# Nanobody substitutions against a VapC family toxin

The target is a type II toxin-antitoxin system VapC family toxin from Xanthobacteraceae.

Target sequence: MTGFLLDTNVISELTRPDRNPRVVAFLDALEDGYVSVVTLHELAFGLERLQDGARRRALTEAVERFLALYSDRILSVHTPEAKAAAVLRAAQAQRGRGLHLADSLIAATALVHGLTLATRNTADFTGLGVALHDSFQA

Starting nanobody, numbered sequentially along the chain: QVQLQESGGGLVQAGGSLRLSCAGSGRTDGIKYYAWFRQAPGKEREFVSSISKKSGKTVYRDSVKGRFTIARDNAANAVYLQMNSLKPEDTAVYYCAAISLLYLKFYWGQGTQVTVSS

Computed backbone of the complex, before any changes:
């Protein structure tokens, strides 16, 4: 197993007071973690939606400090990722399934870089040819 | 739990070098990363560099790559930052940090002043 691409729900779990201890243990043991720029967008959007105030500022600061530890492992969407995501979306549409753009780009990023996608929602990614890890289960 | 004490700051001319040290004491189990941050007057504290306690893998802010080197000595509970080719824009208070994901905490030192004169 080469490394992990961390989905938004895995990283955002750290900001919850009732955070899943299995997710914490997984991240604590992990040395080869990556983050898609799409996940960075989703985290930033979630923070910008909060009411301006002390809570929003504290969460923003915590997330930014945590992501700084991954600063050389934030993966961008380039031509290979965009094309792979289109293939995944078209294939799912032919099977009568919807695949959201963000999920397709995250899955495509994992495929292009040979990474295992760590996520709570493994069912959303089943059958896409990407290796999956449910970080919320032992 | 872990307590951190920085040293090695001071005044240096542009182009010069300094080596910062950070001595750790107390419990370090559960610490995953050590890092250096800095804060210039009127600015927010910003990331400089980090090192994994276990693997020794390093990360650097782009503006310091090739000039700064982070190292750790786990037996001594110590972290170092070698700063070469210093520029006036490197002037800041430098903070050592220990990061625990288990406790979801950053443990900070008190900071050491670095001043780079032109």
């Amino acid at each position: 197993m080469t490394g992990f691409l961390l989905d938004t729900n895995v990283i955002s779990e750290l900001t919850r007071p009732d955070r899943n201890p299995r997710v914490v243990a997984f991240l604590d043991a992990l040395e080869d973690g990556y983050v898609s720029v799409v996940t960075l967008h989703e985290l930033a959007f979630g923070l910008e939606r909060l009411q301006d105030g002390a809570r929003r500022r504290a969460l923003t600061e915590a997330v930014e400090r945590f992501l700084a530890l991954y600063s050389d492992r934030i993966l961008s969407v380039h031509t290979p990722e965009a094309k792979a995501a289109a293939v995944l979306r078209a294939a799912q549409a032919q099977r009568g399934r919807g695949l959201h753009l963000a999920d397709s780009l995250i899955a495509a990023t994992a495929l292009v870089h040979g990474l295992t996608l760590a996520t709570r929602n493994t069912a959303d990614f089943t059958g896409l040819g990407v290796a999956l890890h449910d970080s919320f289960q032992a | 739990q872990v307590q951190l004490q920085e040293s090695g700051g001071g005044l240096v001319q542009a182009g010069g070098s300094l080596r910062l040290s950070c001595a750790g004491s107390g419990r370090t189990d559960g610490i995953k990363y050590y890092a250096w941050f800095r804060q210039a007057p009127g600015k927010e504290r910003e990331f400089v560099s980090s090192i994994s306690k276990k693997s020794g893998k390093t990360v650097y802010r782009d503006s310091v790559k090739g000039r700064f080197t982070i190292a750790r000595d786990n037996a001594a509970n110590a972290v170092y930052l070698q700063m070469n080719s210093l520029k006036p824009e490197d002037t800041a208070v430098y903070y050592c940090a220990a990061i625990s994901l288990l406790y979801l905490k950053f443990y900070w030192g008190q900071g050491t002043q670095v001043t780079v004169s032109s």

Every structure here, and every gain, loss or tie, is a computational estimate rather than a measurement.

## CDR2 and the central hydrophobic patch

Mutant: S52H/V59R; predicted classification: affinity-reducing. In the starting binder's CDR2, S52 hydrogen-bonds to target E31 and V59 rests against target D72. The mutant has no reliable pose, so its contacts are unknown. Both new side chains are larger and may crowd these target loops, but their effects cannot be separated.

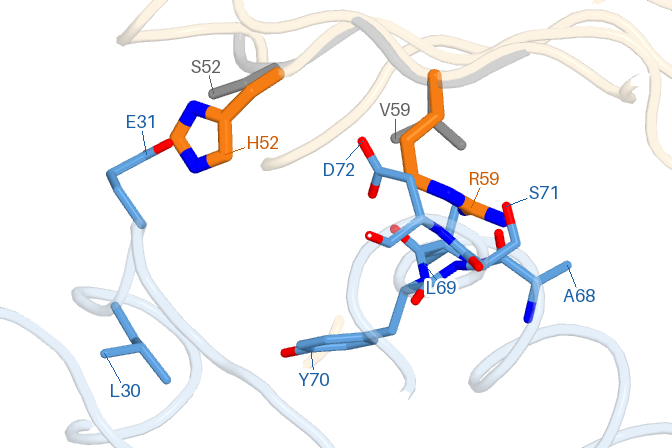
S52H/V59R laid onto the starting pose near target E31 and D72, with old side chains gray, new ones orange and target residues blue. Dashes in these pictures mark polar contacts in a single prediction; the discussion ignores those that don't recur across predictions.

With Y33H/L104N, the binder may well bind the target less avidly, by prediction. Y33 in CDR1 originally lies against target L69, and L104 in CDR3 against target L14 and R19. The mutant cannot be placed with confidence. Both replacements are more polar, which plausibly suits the target's leucines poorly.

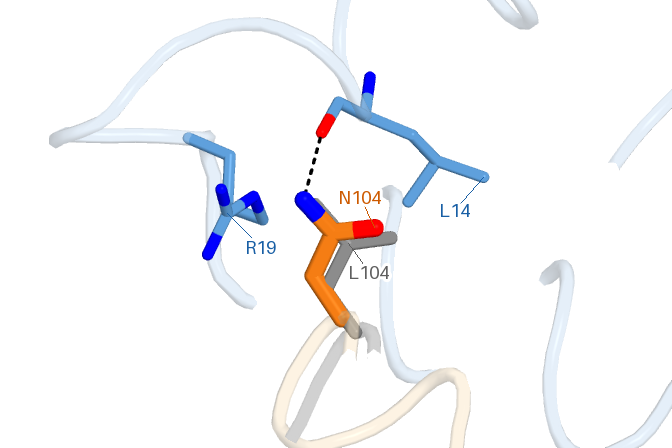
L104N beside target L14 and R19.

K57R/L101I in the binder is expected to raise affinity for the target. In CDR2, K57 sits near the like charge of target R73; R57 keeps that neighbor but now lies against it and forms a salt bridge with target D72. In CDR3, I101 retains the leucine's contacts with target L27 and F66 and adds D28. Framework F37 also gains contact with target R65. Either substitution could be responsible, and both enter the current lead.

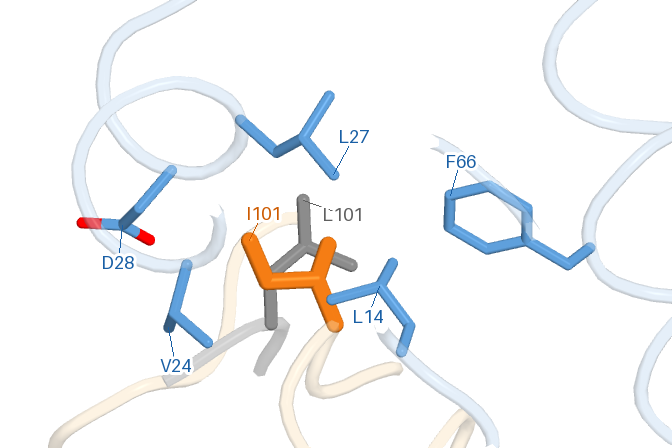
L101I among target L14, V24, L27, D28 and F66.

The K54R change is predicted to help binding. K54 in CDR2 only grazes target E31, whereas R54 forms a salt bridge with it and hydrogen-bonds to the backbone of target A29. Arginine's broad guanidinium group can serve several acceptors at once, which probably outweighs a new like-charge approach between binder E44 and target E64. R54 joins the current lead.

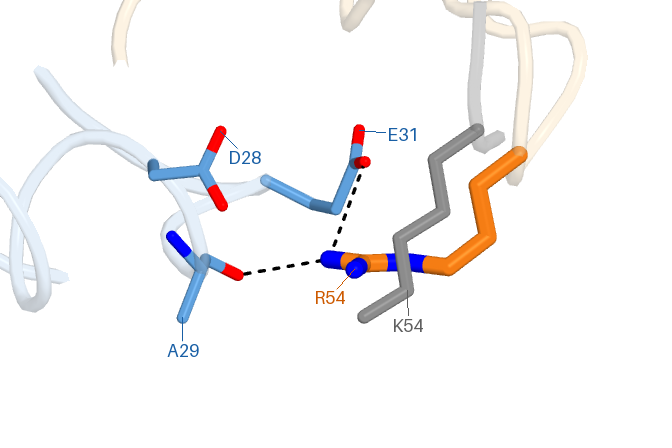
K54R near target D28, A29 and E31.

## Around target D28 and E31

Owing to S55R/I101Y, the modelled complex weakens greatly. In the current lead, S55 of CDR2 touches and hydrogen-bonds to target E31, while I101 fits against target L27, D28 and F66. No dependable pose emerges for the mutant. Arginine may be too long for the serine's place, or tyrosine too bulky for the isoleucine's.

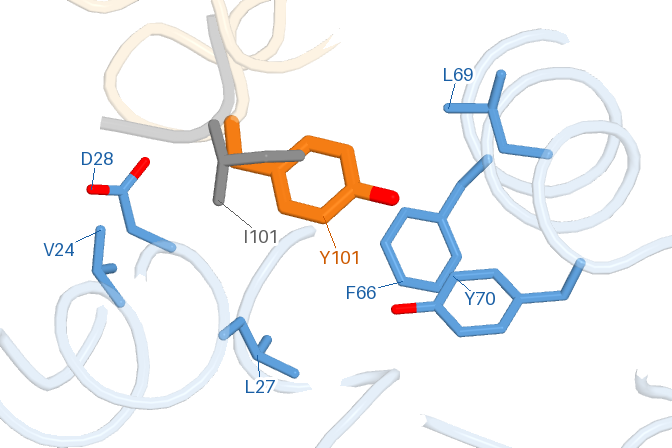
I101Y among target L27, D28, F66 and Y70.

Mutant: K32S/S50T; predicted classification: strongly affinity-reducing. K32 in CDR1 lies along target D28, hydrogen-bonds to the backbone of D28 and L30, and forms a salt bridge with E31. Binder S50 merely brushes target L69. The mutant's placement is uncertain. Serine lacks lysine's reach and charge, making K32S the likelier cause, although the extra methyl of T50 could also matter.

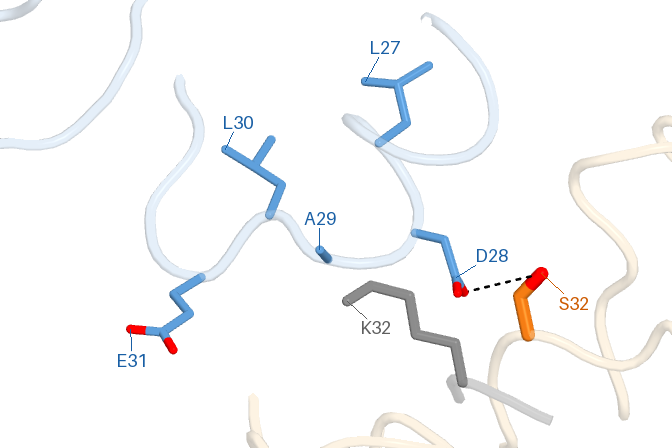
K32S beside the target stretch from L27 to E31.

## CDR3 and a neighboring CDR1 position

With L102R/L104F, the binder may well bind the target more avidly, as modelled. R102 gives up the leucine's contact with target D28 and only skims R19 and V24. F104 keeps target L14, loses R19, and adds T15, A62 and F66, while binder R54 settles against target E31. The ring's wider coverage of a largely nonpolar helical surface is a plausible explanation, though neither substitution is tested alone. Both are carried into the current lead.

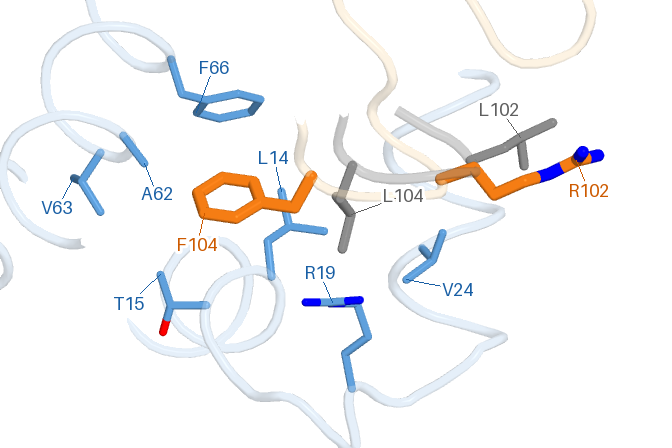
L102R/L104F with target L14, T15, R19, V24, A62 and F66.

Y103E in the binder is expected to leave affinity for the target about intact. Y103 makes only glancing contact with target R19. E103 forms a backbone hydrogen bond with that residue, and binder R102 comes to rest on target V24 and D28. No salt bridge appears, so the added charge seems to go unused. The current lead keeps Y103.

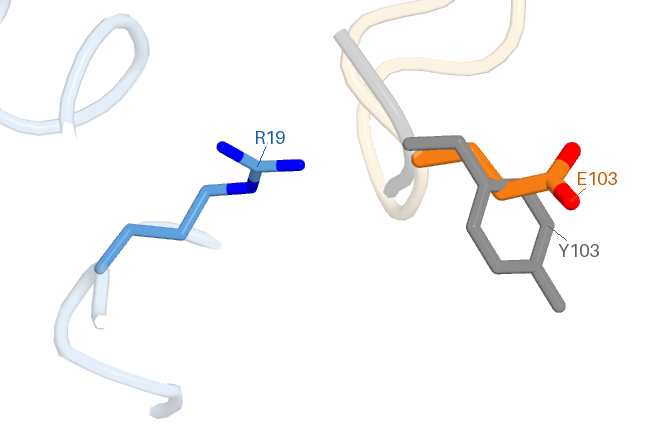
Y103E beside target R19.

The Y34M change is roughly neutral for predicted binding. Neither side chain at this CDR1 position touches the target consistently. Binder K32 gains a hydrogen bond to the backbone of target L27, while binder R54 and I99 lose their close fits against target E31 and L69, respectively. These indirect shifts may offset each other, and Y34 stays.

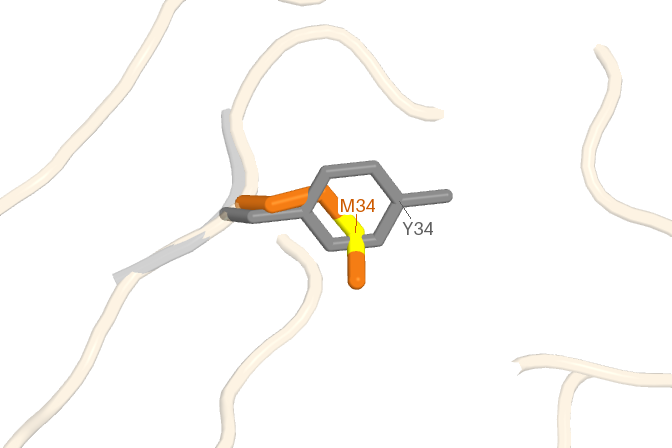
Y34M, with no target residue close enough to draw.

With Y34M/Y103E together, the modelled complex stays about as stable as before. M34 again has no lasting target contact, E103 only grazes target R19, and binder R102 leans on target V24. The backbone hydrogen bond seen with Y103E alone does not recur, suggesting it is marginal. The current lead is unchanged.

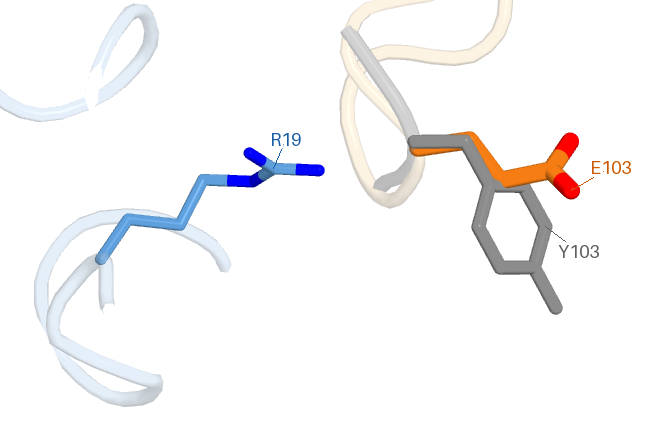
Y103E of the double mutant, next to target R19.

## CDR2 and the target's D72–R73 loop

Mutant: R57Q/F106M; predicted classification: affinity-reducing. Q57 escapes the like-charge pairing with target R73 and hydrogen-bonds to target D32 and R73, but gives up the salt bridge to D72. In CDR3, M106 lies against target R65 as F106 does, without a ring to set against the arginine. Losing either the salt bridge or the ring could explain the decline.

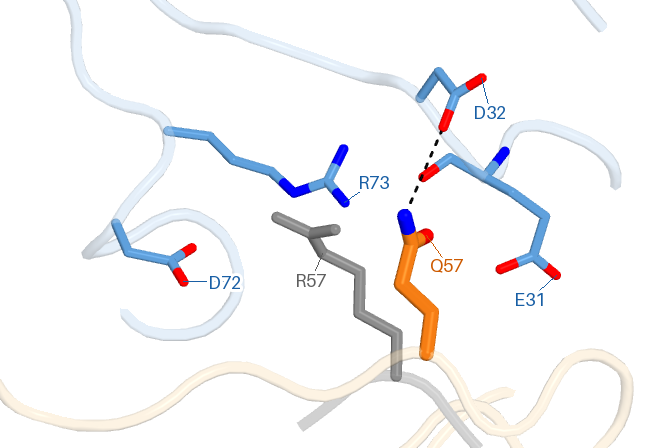
R57Q among target E31, D32, D72 and R73.

With S52F/R57L, the binder may well bind the target far less avidly, according to the prediction. F52 touches target E31 but cannot supply the serine's hydrogen bond. L57 loses the salt bridge to target D72 and scarcely reaches E31 and R73, and binder R54 no longer fits closely against E31. Binder Y33 gains a hydrogen bond to target Y70 and binder F47 a contact with target L69, evidently too little to compensate. Nonpolar side chains seem a poor match for these charged loops.

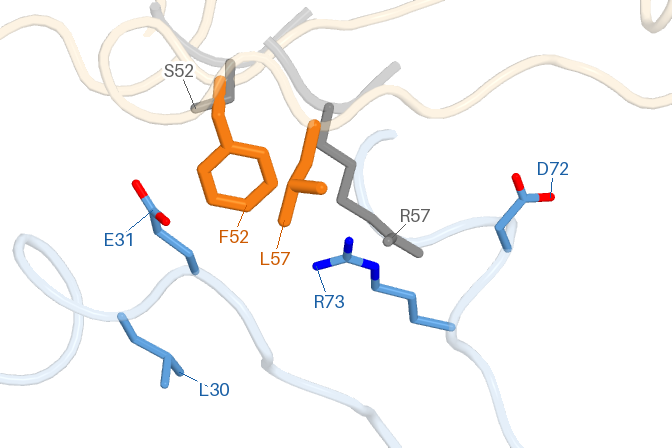
S52F/R57L near target L30, E31, D72 and R73.

## Around target L69

S50R in the binder is expected to lower affinity for the target sharply. Where serine hardly reaches target L69, R50 presses against it and hydrogen-bonds to its backbone, but also brings a positive charge near target R73. Binder F47 and F106 pick up contacts with L69, while binder F37, R54 and V59 lose their close fits against target R65, E31 and D72, respectively. Charge repulsion and a bulky side chain shifting its neighbors probably cost more than the new contacts return.

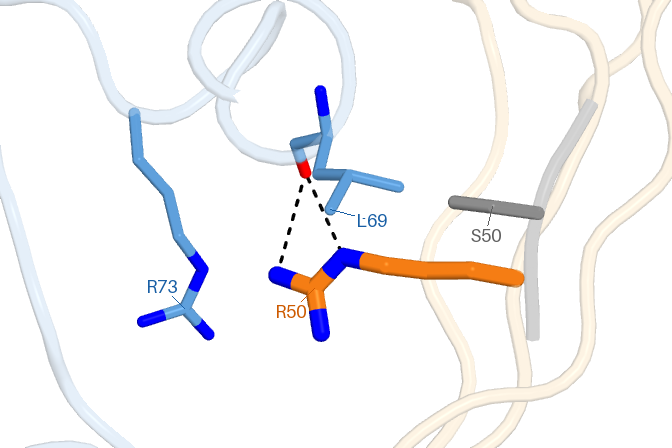
S50R with target L69 and R73.

The I99V change is about neutral for computed binding. I99 in CDR3 contacts target L69, whereas the shorter V99 contacts F66 on the same helix. Trading one hydrophobic partner for another appears to be an even exchange, and the current lead retains I99.

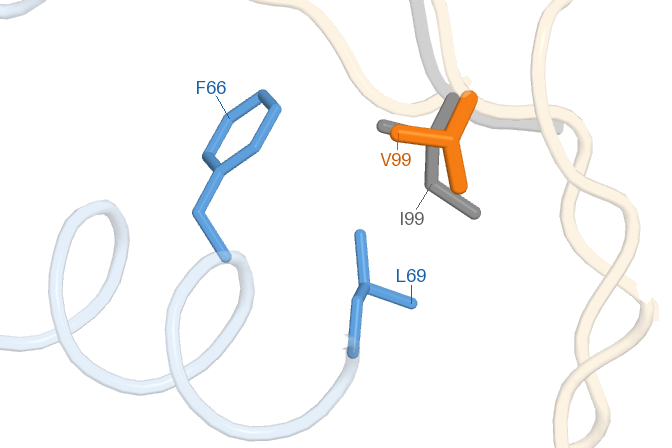
I99V beside target F66 and L69.

After Y33F, the modelled complex holds much as before. F33 rests against target L69 just as the tyrosine does, suggesting that the ring makes the contact and the hydroxyl adds little. Y33 is retained.

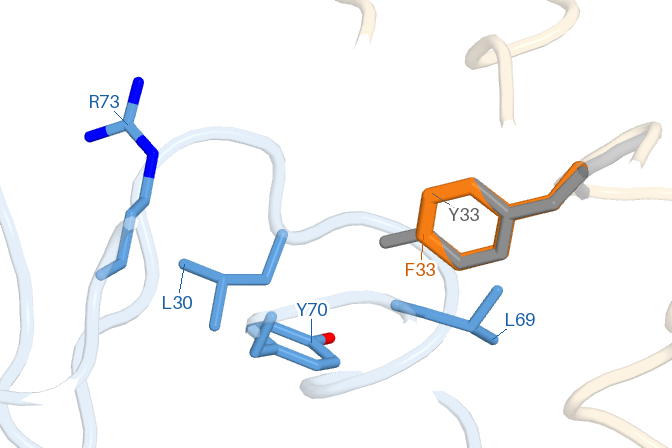
Y33F near target L30, L69, Y70 and R73.

## The whole interface

The best design carries K54R/K57R/L101I/L102R/L104F. It is predicted to bind far better than the starting nanobody, with a confidently modelled interface.

Final sequence: QVQLQESGGGLVQAGGSLRLSCAGSGRTDGIKYYAWFRQAPGKEREFVSSISKRSGRTVYRDSVKGRFTIARDNAANAVYLQMNSLKPEDTAVYYCAAISIRYFKFYWGQGTQVTVSS

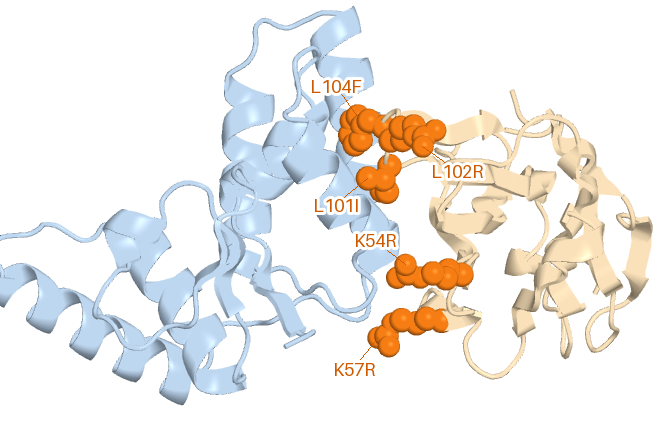
The final complex, with the target pale blue, the binder pale orange and side chains that differ from the start as orange spheres.

The predictions favor a binder that meets the target's acidic loop residues with positive charges and small hydrogen-bond donors. Binder K32 and R54 pair with target E31 and nearby backbone, S52 and S55 hydrogen-bond to E31, and R57 pairs with target D72. Of these, only arginine at 54 is supported by a single substitution.

On the target's helices, the predictions favor hydrophobic side chains: I101 against target L14, L27 and F66, F104 against L14, T15, A62 and F66, a ring at 33 against L69, and isoleucine or valine at 99. Binder F37, F106 and W108 surround target R65. Positions 34 and 103 tolerate the replacements tried, without predicted benefit.

The clearest thing to avoid is arginine at binder position 50, close to target R73. Paired substitutions also argue, less directly, against shortening K32, enlarging S52, S55 or I101, removing the charge at 57, or making positions 33 and 104 more polar.